# Fitting a helical minibinder to peptide methionine sulfoxide reductase

An exposed beta sheet poses a mixed chemical problem. At this site on peptide methionine sulfoxide reductase, tryptophans and valines share the surface with asparagines, arginines and glutamates. A binder has to cover the greasy patches while compensating polar groups for the water they lose. All structures and binding effects described here are computed predictions, not measurements.

Target sequence: MGGRQAQELDTLLSSIPEGWSRAEVDGQAWGVRRVTRAGGKVISLNAERLGDTEQLGANVWITSDGPVLRPCEVPADKVMRFLRAASRWYSA

Starting binder sequence: NKLTPESYYAKYGNEYQELWKEPFKEGIKLARKIKKKKGKISDKEIKKIVKKILKKFYKEVLKESGSELIAEAATYIFKFQLENRLKLPFLQ

Co-folded model of the target and the binder:
Amino acid sequence: MGGRQAQELDTLLSSIPEGWSRAEVDGQAWGVRRVTRAGGKVISLNAERLGDTEQLGANVWITSDGPVLRPCEVPADKVMRFLRAASRWYSA
Amino acid sequence: NKLTPESYYAKYGNEYQELWKEPFKEGIKLARKIKKKKGKISDKEIKKIVKKILKKFYKEVLKESGSELIAEAATYIFKFQLENRLKLPFLQ
């Protein structure tokens, strides 16, 4: 059951470039930072909407069983909804 | 077979996420104060803020958990998110 979300997470994360990038998500500008850390074992993701009105973050741990999402101060569903919406921009 | 340090941190490092709120606010407040006074904030200034905030956070997790190992793991994970958050361009 969790493997389906882990596969989706891996796909969504692969579309985001390393480092800082600007994305348009649902008509709003976001700054997104994706940083590979701990020798490839962690991907740290943060995003902030223009004007500092909304933000989210998560650490994604790369394990032998696939990626494991660890949200920062937000529900996992909010992170996944953001990633799905942002994928339209990164995959364009 | 055996847990890596990163797998261990993935397992235990997020247990005290509720304690992130006030340190995030303080870190952001300190960064904004420098940006308002100087017009921008340097990487060196960000690292100084991060070091100060992580020290406070570590002590709080140690107090709540009674475990140096848990405090180290939580602080390690929190550092990733704090650094990313303070480096987003909307703060600069």
């Amino acid at each position: 059951m969790g493997g389906r979300q882990a596969q989706e997470l891996d796909t969504l994360l692969s579309s985001i470039p390393e480092g800082w990038s600007r994305a348009e998500v649902d008509g709003q500008a976001w700054g997104v930072r994706r940083v590979t850390r701990a020798g490839g074992k962690v991907i740290s993701l943060n995003a902030e909407r223009l004007g500092d009105t909304e933000q989210l973050g998560a650490n994604v741990w790369i394990t032998s069983d696939g990626p494991v999402l660890r949200p920062c101060e937000v529900p996992a569903d909010k992170v996944m909804r953001f990633l799905r919406a942002a994928s339209r921009w990164y995959s364009a | 077979n055996k847990l890596t340090p990163e797998s261990y941190y993935a397992k235990y490092g997020n247990e005290y996420q509720e304690l992130w709120k006030e340190p995030f606010k303080e870190g952001i407040k300190l960064a904004r104060k420098i940006k308002k006074k100087k017009g921008k904030i340097s990487d060196k200034e960000i690292k100084k803020i991060v070091k100060k905030i992580l020290k406070k956070f570590y002590k709080e997790v140690l107090k709540e958990s009674g475990s140096e190992l848990i405090a180290e793991a939580a602080t390690y994970i929190f550092k990733f998110q704090l650094e990313n958050r303070l480096k987003l361009p909307f703060l600069q």

The 92-residue binder meets the target through helices 1 and 3. Each design makes one or more replacements in the current lead, the best binder so far, and is compared with it.

1. The first replacement is p.Gln17Tyr, in helix 1. Binder Gln17 hydrogen-bonds to the backbone of target Pro71 and rests against target Cys72. Following this change, the target is predicted to be bound less well than by the starting design, which stays the lead. The variant has no reliable placement, so one can only suspect that the rigid ring cannot reproduce glutamine's hydrogen bond.

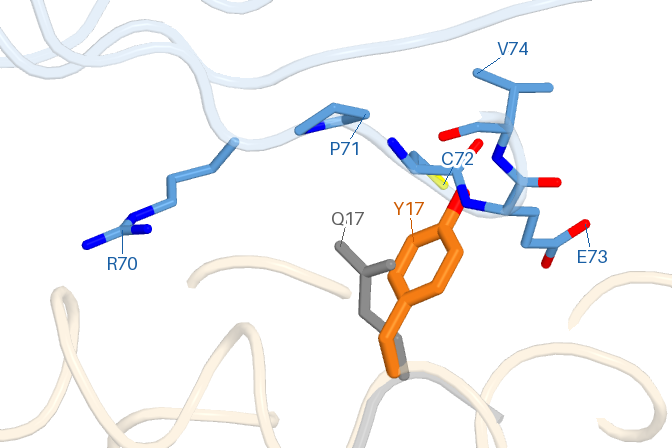
The p.Gln17Tyr variant is laid onto the earlier pose beside target Pro71, Cys72 and Glu73, with the old side chain gray, the new one orange and target residues blue. Here and below, any dashes link polar atoms that lie close in one sampled model; the description keeps to bonds found in a majority of the models.

2. In helix 3, p.Phe90Tyr adds a hydroxyl to a ring that lies against target Trp30, Gly31, Glu48 and Leu50. The predicted effect on binding is roughly neutral, and Phe90 stays. Tyrosine keeps only the Leu50 contact, suggesting that the ring's broader packing contributes little.

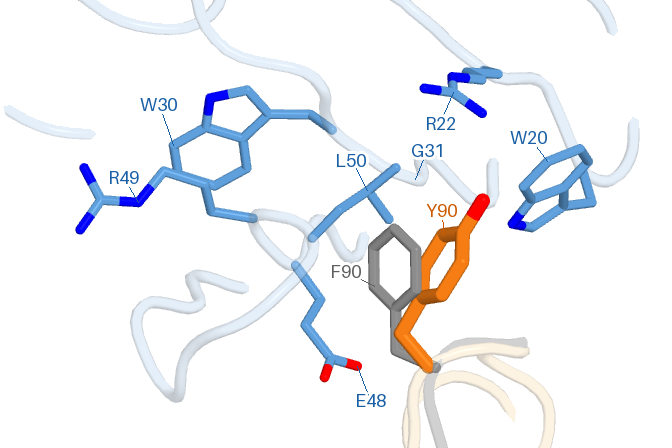
The p.Phe90Tyr replacement is shown with target Trp30, Gly31, Glu48 and Leu50.

3. The replacement p.Phe24Ile alters a helix 1 residue with no consistent target contact. The variant shows essentially unchanged binding in the model and is not kept. Isoleucine just grazes target Glu73. Binder Arg85 loses its salt bridges to target Glu48 and Asp52, apparently at little net cost.

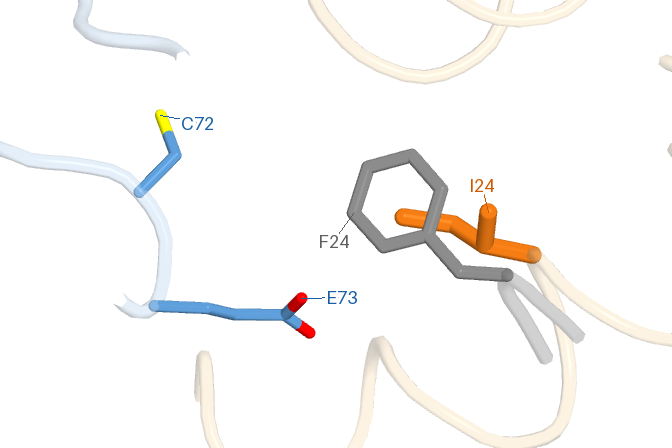
Target Cys72 and Glu73 appear beside p.Phe24Ile.

4. Next comes p.Ala10Ser/p.Gln17Lys. Binder Ala10 touches target Trp61 and hydrogen-bonds through its backbone to target Arg70, while binder Gln17 engages target Pro71 and Cys72. Computed affinity turns out lower, and the pair is dropped. No dependable complex emerges and neither change is isolated, though this result and design 1 both fit a useful role for glutamine.

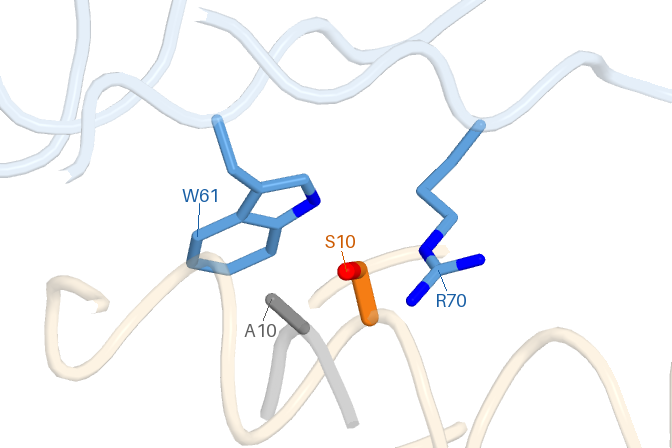
The p.Ala10Ser replacement is overlaid on the earlier pose near target Trp61 and Arg70.

5. With p.Glu83Thr, a short neutral side chain replaces the helix 3 glutamate that forms a salt bridge with target Arg37. Modelled with the target, the variant seems a weaker binder, so Glu83 remains. Its position on the target is uncertain, but loss of the charge pair is a plausible cause.

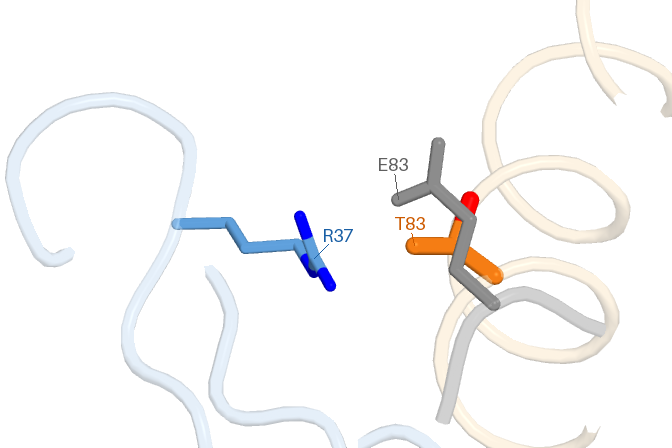
The p.Glu83Thr replacement is drawn with target Arg37.

6. One turn earlier, p.Lys79Phe changes a lysine that has no lasting contact with the target. After this replacement, the target is expected to be bound better than by the current lead, and the design takes over. Phenylalanine only brushes target Arg37, so the benefit may come from removing a positive charge near that arginine. Contacts also shift elsewhere: binder Asn84 gains a hydrogen bond to target Arg33 as the backbone of binder Lys87 loses its own.

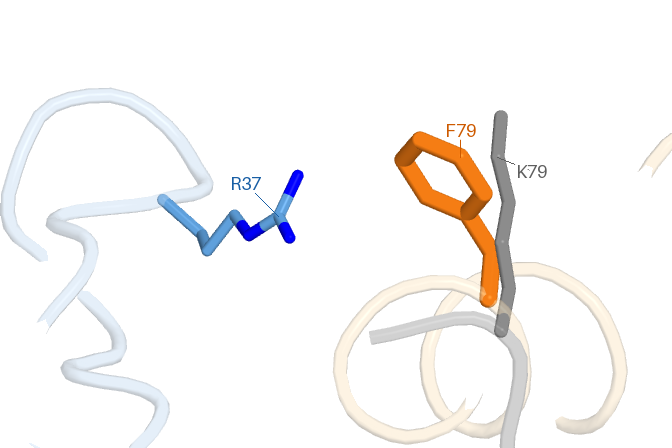
Target Arg37 is shown alongside p.Lys79Phe.

7. Near the end of helix 3, p.Pro89Arg replaces a proline that leans on target Trp20. The computed effect on binding is positive, and Arg89 joins Phe79 in the lead. The arginine lies along target Glu48 and forms a salt bridge with it. That pairing probably helps, although removing proline may also let the backbone settle differently.

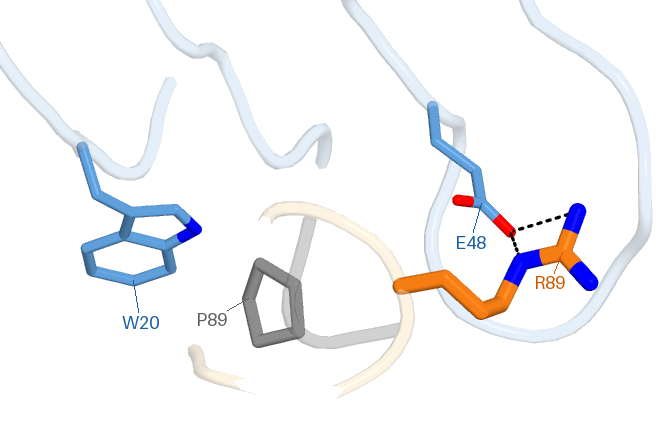
The p.Pro89Arg replacement appears with target Trp20 and Glu48.

8. The design p.Trp20Phe/p.Ile77Ala shrinks a side chain on each contacting helix. The binder's own Trp20 touches target Cys72 and Glu73, and its Ile77 touches target Trp61. The variant shows improved predicted binding, and both replacements carry forward. Binder Phe20 still meets Cys72, while the backbone of binder Ala77 hydrogen-bonds to target Asn59. Binder Tyr76 and Phe80 now reach Trp61. Less bulk may allow closer seating, but neither replacement can be credited alone.

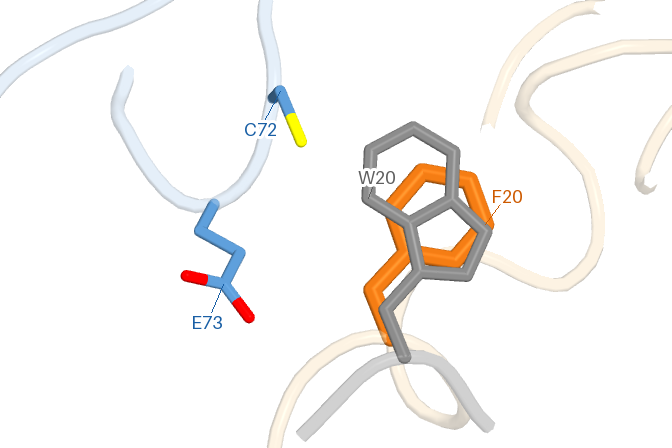
The p.Trp20Phe replacement is shown by target Cys72 and Glu73.

9. In helix 1, p.Tyr9Glu puts an acid in place of a ring that rests on target Trp61. Predicted affinity comes out about the same, and the lead keeps Tyr9. Glutamate still touches Trp61, and its backbone hydrogen-bonds to target Arg70, so an aromatic ring appears optional here.

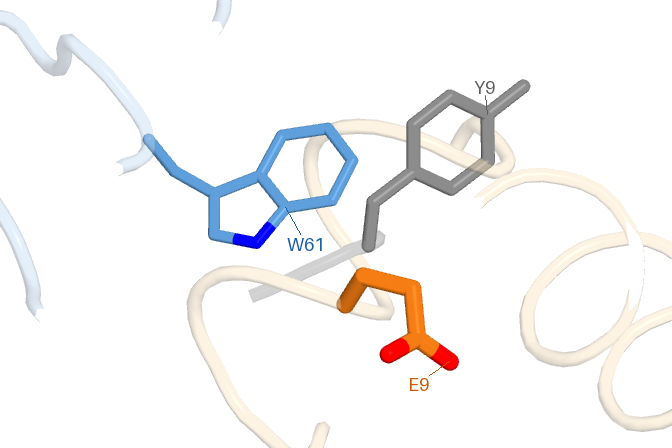
Target Trp61 is drawn next to p.Tyr9Glu.

10. The replacement p.Leu88Gln changes a helix 3 leucine nestled among target Gly31, Val32, Arg33, Asn46, Ala47 and Glu48. In the modelled complex, the variant looks a far weaker binder and is set aside. Glutamine hydrogen-bonds to the Gly31 backbone and touches target Trp20 and Asn46, while binder Asn84 loses its hydrogen bonds to Arg33. The new polar contact apparently cannot make up for leucine's snug nonpolar fit.

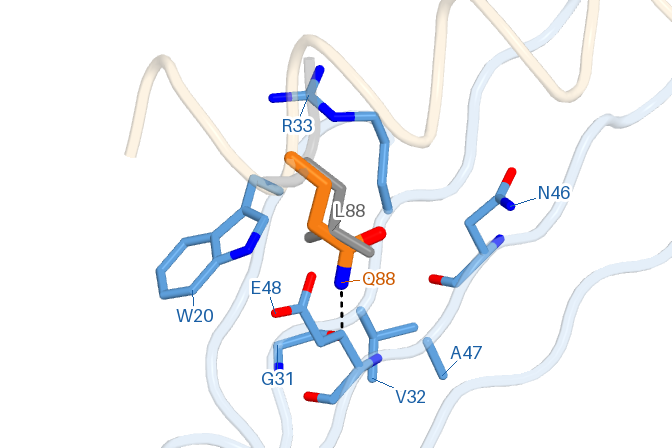
The p.Leu88Gln replacement is shown among target Trp20, Gly31, Arg33, Asn46 and Glu48.

11. In p.Tyr9Phe/p.Ala77Leu, the tyrosine against target Trp61 loses its hydroxyl, and the alanine whose backbone bonds to target Asn59 grows. Following these changes, the target is predicted to be bound far worse than by the current lead, which stands. Both new side chains touch Trp61, but binder Phe80 no longer does, and binder Asn84 loses its bonds to target Arg33. Since position 9 tolerates glutamate, crowding by leucine is the likelier cause, though it is not tested alone.

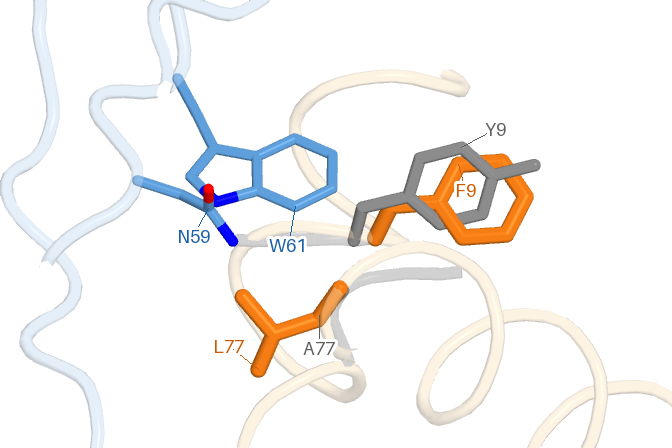
Target Asn59 and Trp61 accompany p.Tyr9Phe/p.Ala77Leu.

12. The next design carries p.Arg85His, at a helix 3 arginine that in the current lead forms a salt bridge with target Glu73. The predicted effect on binding is strongly negative, and Arg85 stays. The model offers no trustworthy arrangement to inspect. Histidine, shorter and mostly uncharged, may be unable to sustain the pairing.

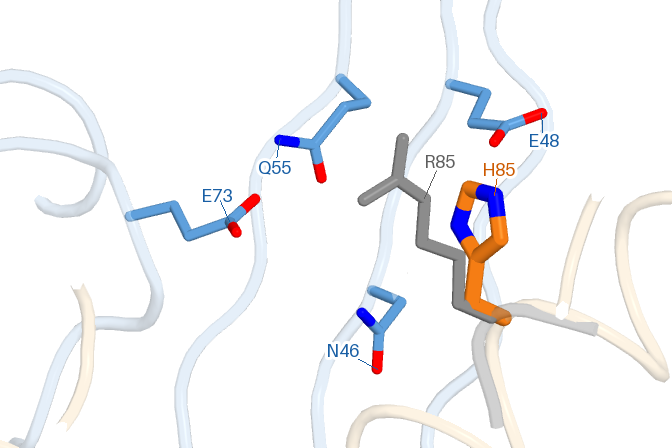
The p.Arg85His variant is superimposed on the earlier pose near target Glu48, Gln55 and Glu73.

13. The pair p.Phe20Pro/p.Gln81Glu alters residues that both touch target Cys72. Binder Gln81 also lies over target Gly57, Ala58 and Asn59, hydrogen-bonding to target Asn46, Asn59 and the Ala58 backbone. The variant shows greatly reduced binding in the prediction and is discarded. With no credible bound structure, either change could be responsible: proline may disrupt helix 1, and glutamate would bury a charge while removing a hydrogen-bond donor.

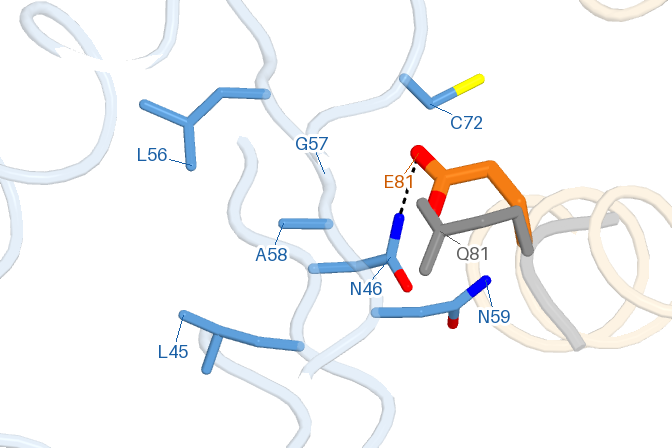
The p.Gln81Glu replacement appears with target Asn46, Gly57, Ala58, Asn59 and Cys72.

14. In helix 3, p.Phe80Leu replaces a ring in contact with target Arg37, Val42, Asn59 and Trp61. Modelled affinity turns out higher, making this the current lead. Leucine keeps those neighbors, and both its backbone and binder Asn84 gain hydrogen bonds to target Ser44. A smaller hydrophobic group probably lets the helix sit more closely against the sheet.

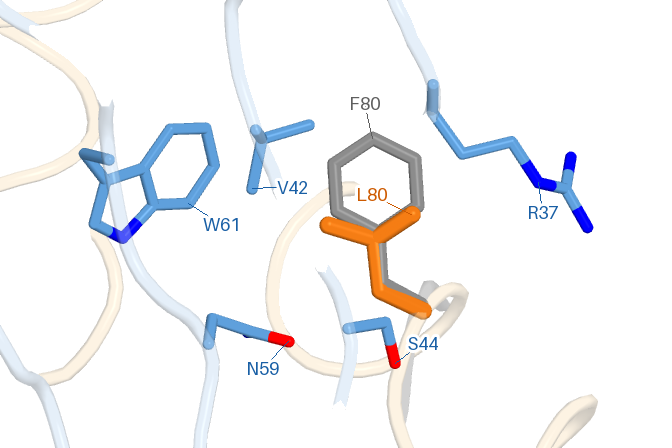
Target Arg37, Val42, Ser44, Asn59 and Trp61 are drawn around p.Phe80Leu.

15. The replacement p.Ala77Asp places a carboxylate where the binder's backbone hydrogen-bonds to target Asn59. Modelled in the complex, this variant appears to bind more weakly, so Ala77 is retained. Aspartate keeps the backbone bond and adds a side-chain bond to Asn59. The cost of stripping water from a charge in this tight spot may outweigh that gain.

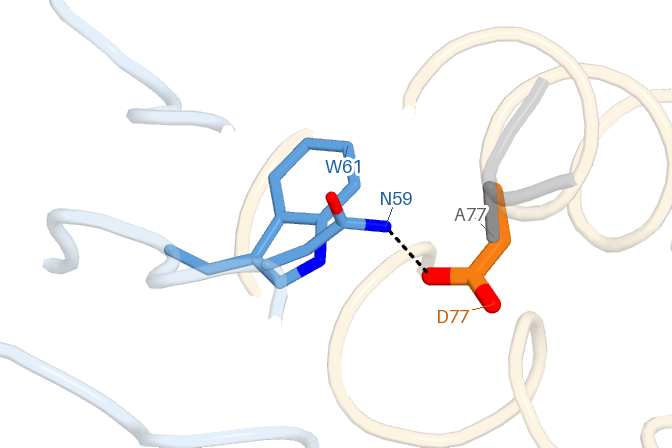
The p.Ala77Asp replacement is shown near target Asn59 and Trp61.

16. Now p.Leu88Gln is made in the lead containing Leu80, where binder Leu88 still spans target Gly31 to Arg33 and Asn46 to Glu48. With this change, the target is expected to be bound far less well than by the current lead, and leucine stays. Glutamine again bonds to the Gly31 backbone, this time touching target Trp20 and Arg33, and binder Asn84 again loses its bonds to Arg33. The repetition suggests that leucine also helps position its polar neighbor.

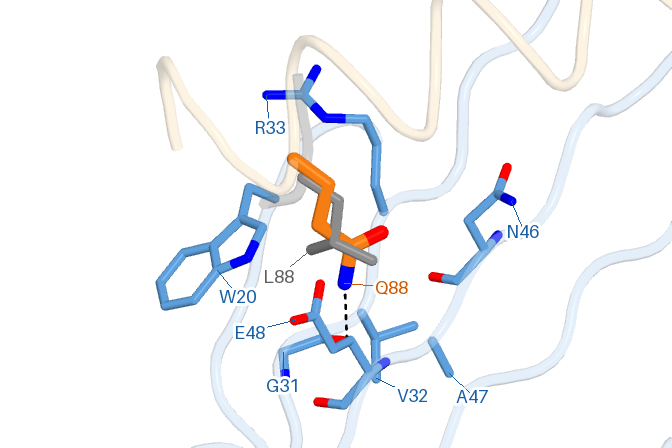
Target Trp20, Gly31, Val32, Arg33 and Ala47 are shown with p.Leu88Gln.

17. The design p.Leu88His/p.Arg89Tyr changes that same leucine along with the arginine paired with target Glu48. The computed effect on binding is sharply negative, and neither replacement is kept. Histidine hydrogen-bonds to target Trp20 and Glu48, while tyrosine touches Glu48 without a salt bridge. Binder Asn84 loses bonds to target Arg33 and the target's Ser44 backbone. Poorer nonpolar packing and the missing charge pair could both contribute.

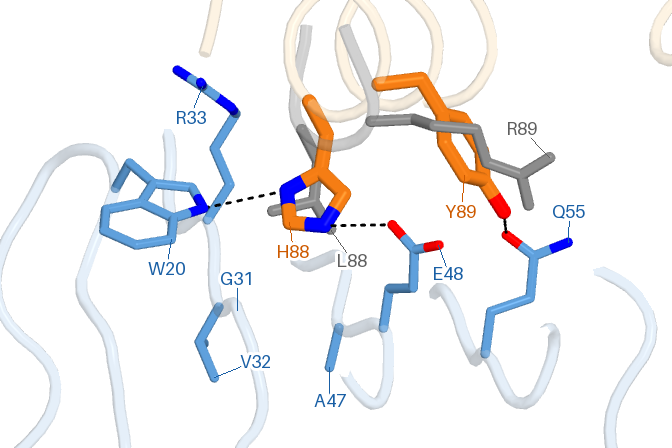
The p.Leu88His/p.Arg89Tyr pair appears with target Trp20, Gly31, Arg33 and Glu48.

18. With p.Lys87Gln, an amide replaces a helix 3 lysine that touches target Arg33 and sits near the positive charges of both Arg33 and target Arg37. The variant shows about the same predicted binding, and the lead is unchanged. Glutamine keeps the Arg33 contact and adds a hydrogen bond to it. These favorable-looking contacts do not explain the absence of a gain.

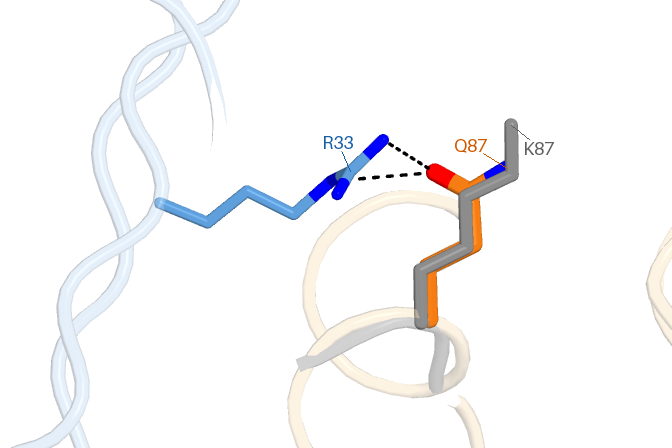
The p.Lys87Gln replacement is drawn beside target Arg33.

The best design overall is design 14, which carries p.Trp20Phe/p.Ile77Ala/p.Lys79Phe/p.Phe80Leu/p.Pro89Arg. It is predicted to bind far better than the start, and its interface is modelled with confidence.

Final binder sequence: NKLTPESYYAKYGNEYQELFKEPFKEGIKLARKIKKKKGKISDKEIKKIVKKILKKFYKEVLKESGSELIAEAATYAFFLQLENRLKLRFLQ

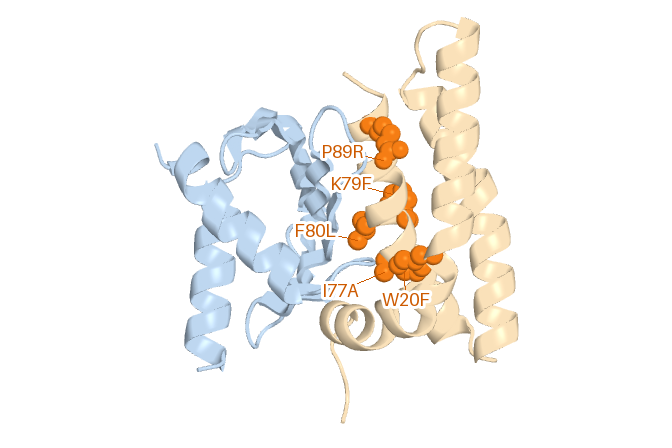
The whole final complex shows the target in pale blue and the binder in pale orange, with side chains that differ from the start as orange spheres.

The predictions favor a binder whose helix 3 lies close against the target's sheet. That means a small, uncharged residue at binder position 77, leucine at 80 beside target Val42 and Trp61, and especially leucine at 88, across the strands bearing target Arg33 and Asn46. Between these leucines, the amides of binder Gln81 and Asn84 supply hydrogen bonds to target Arg33, Ser44, Asn46 and Asn59.

Around this center, the predictions favor complementary charges: binder Glu83 with target Arg37, binder Arg85 with target Glu73, and binder Arg89 with target Glu48. Phenylalanine is preferred to lysine at binder position 79. On helix 1, the favored design keeps Ala10 against target Trp61 and Phe20 against target Cys72, and retains Gln17, although its contacts vary between designs. Binder positions 9, 24, 87 and 90 each tolerate the replacement tested alone there.

The modelled results argue against breaking those charge pairs, putting a charge or probably bulk at position 77, and making position 88 polar. At these closely packed spots, an extra hydrogen bond is not expected to repay the loss of a well-fitting nonpolar side chain.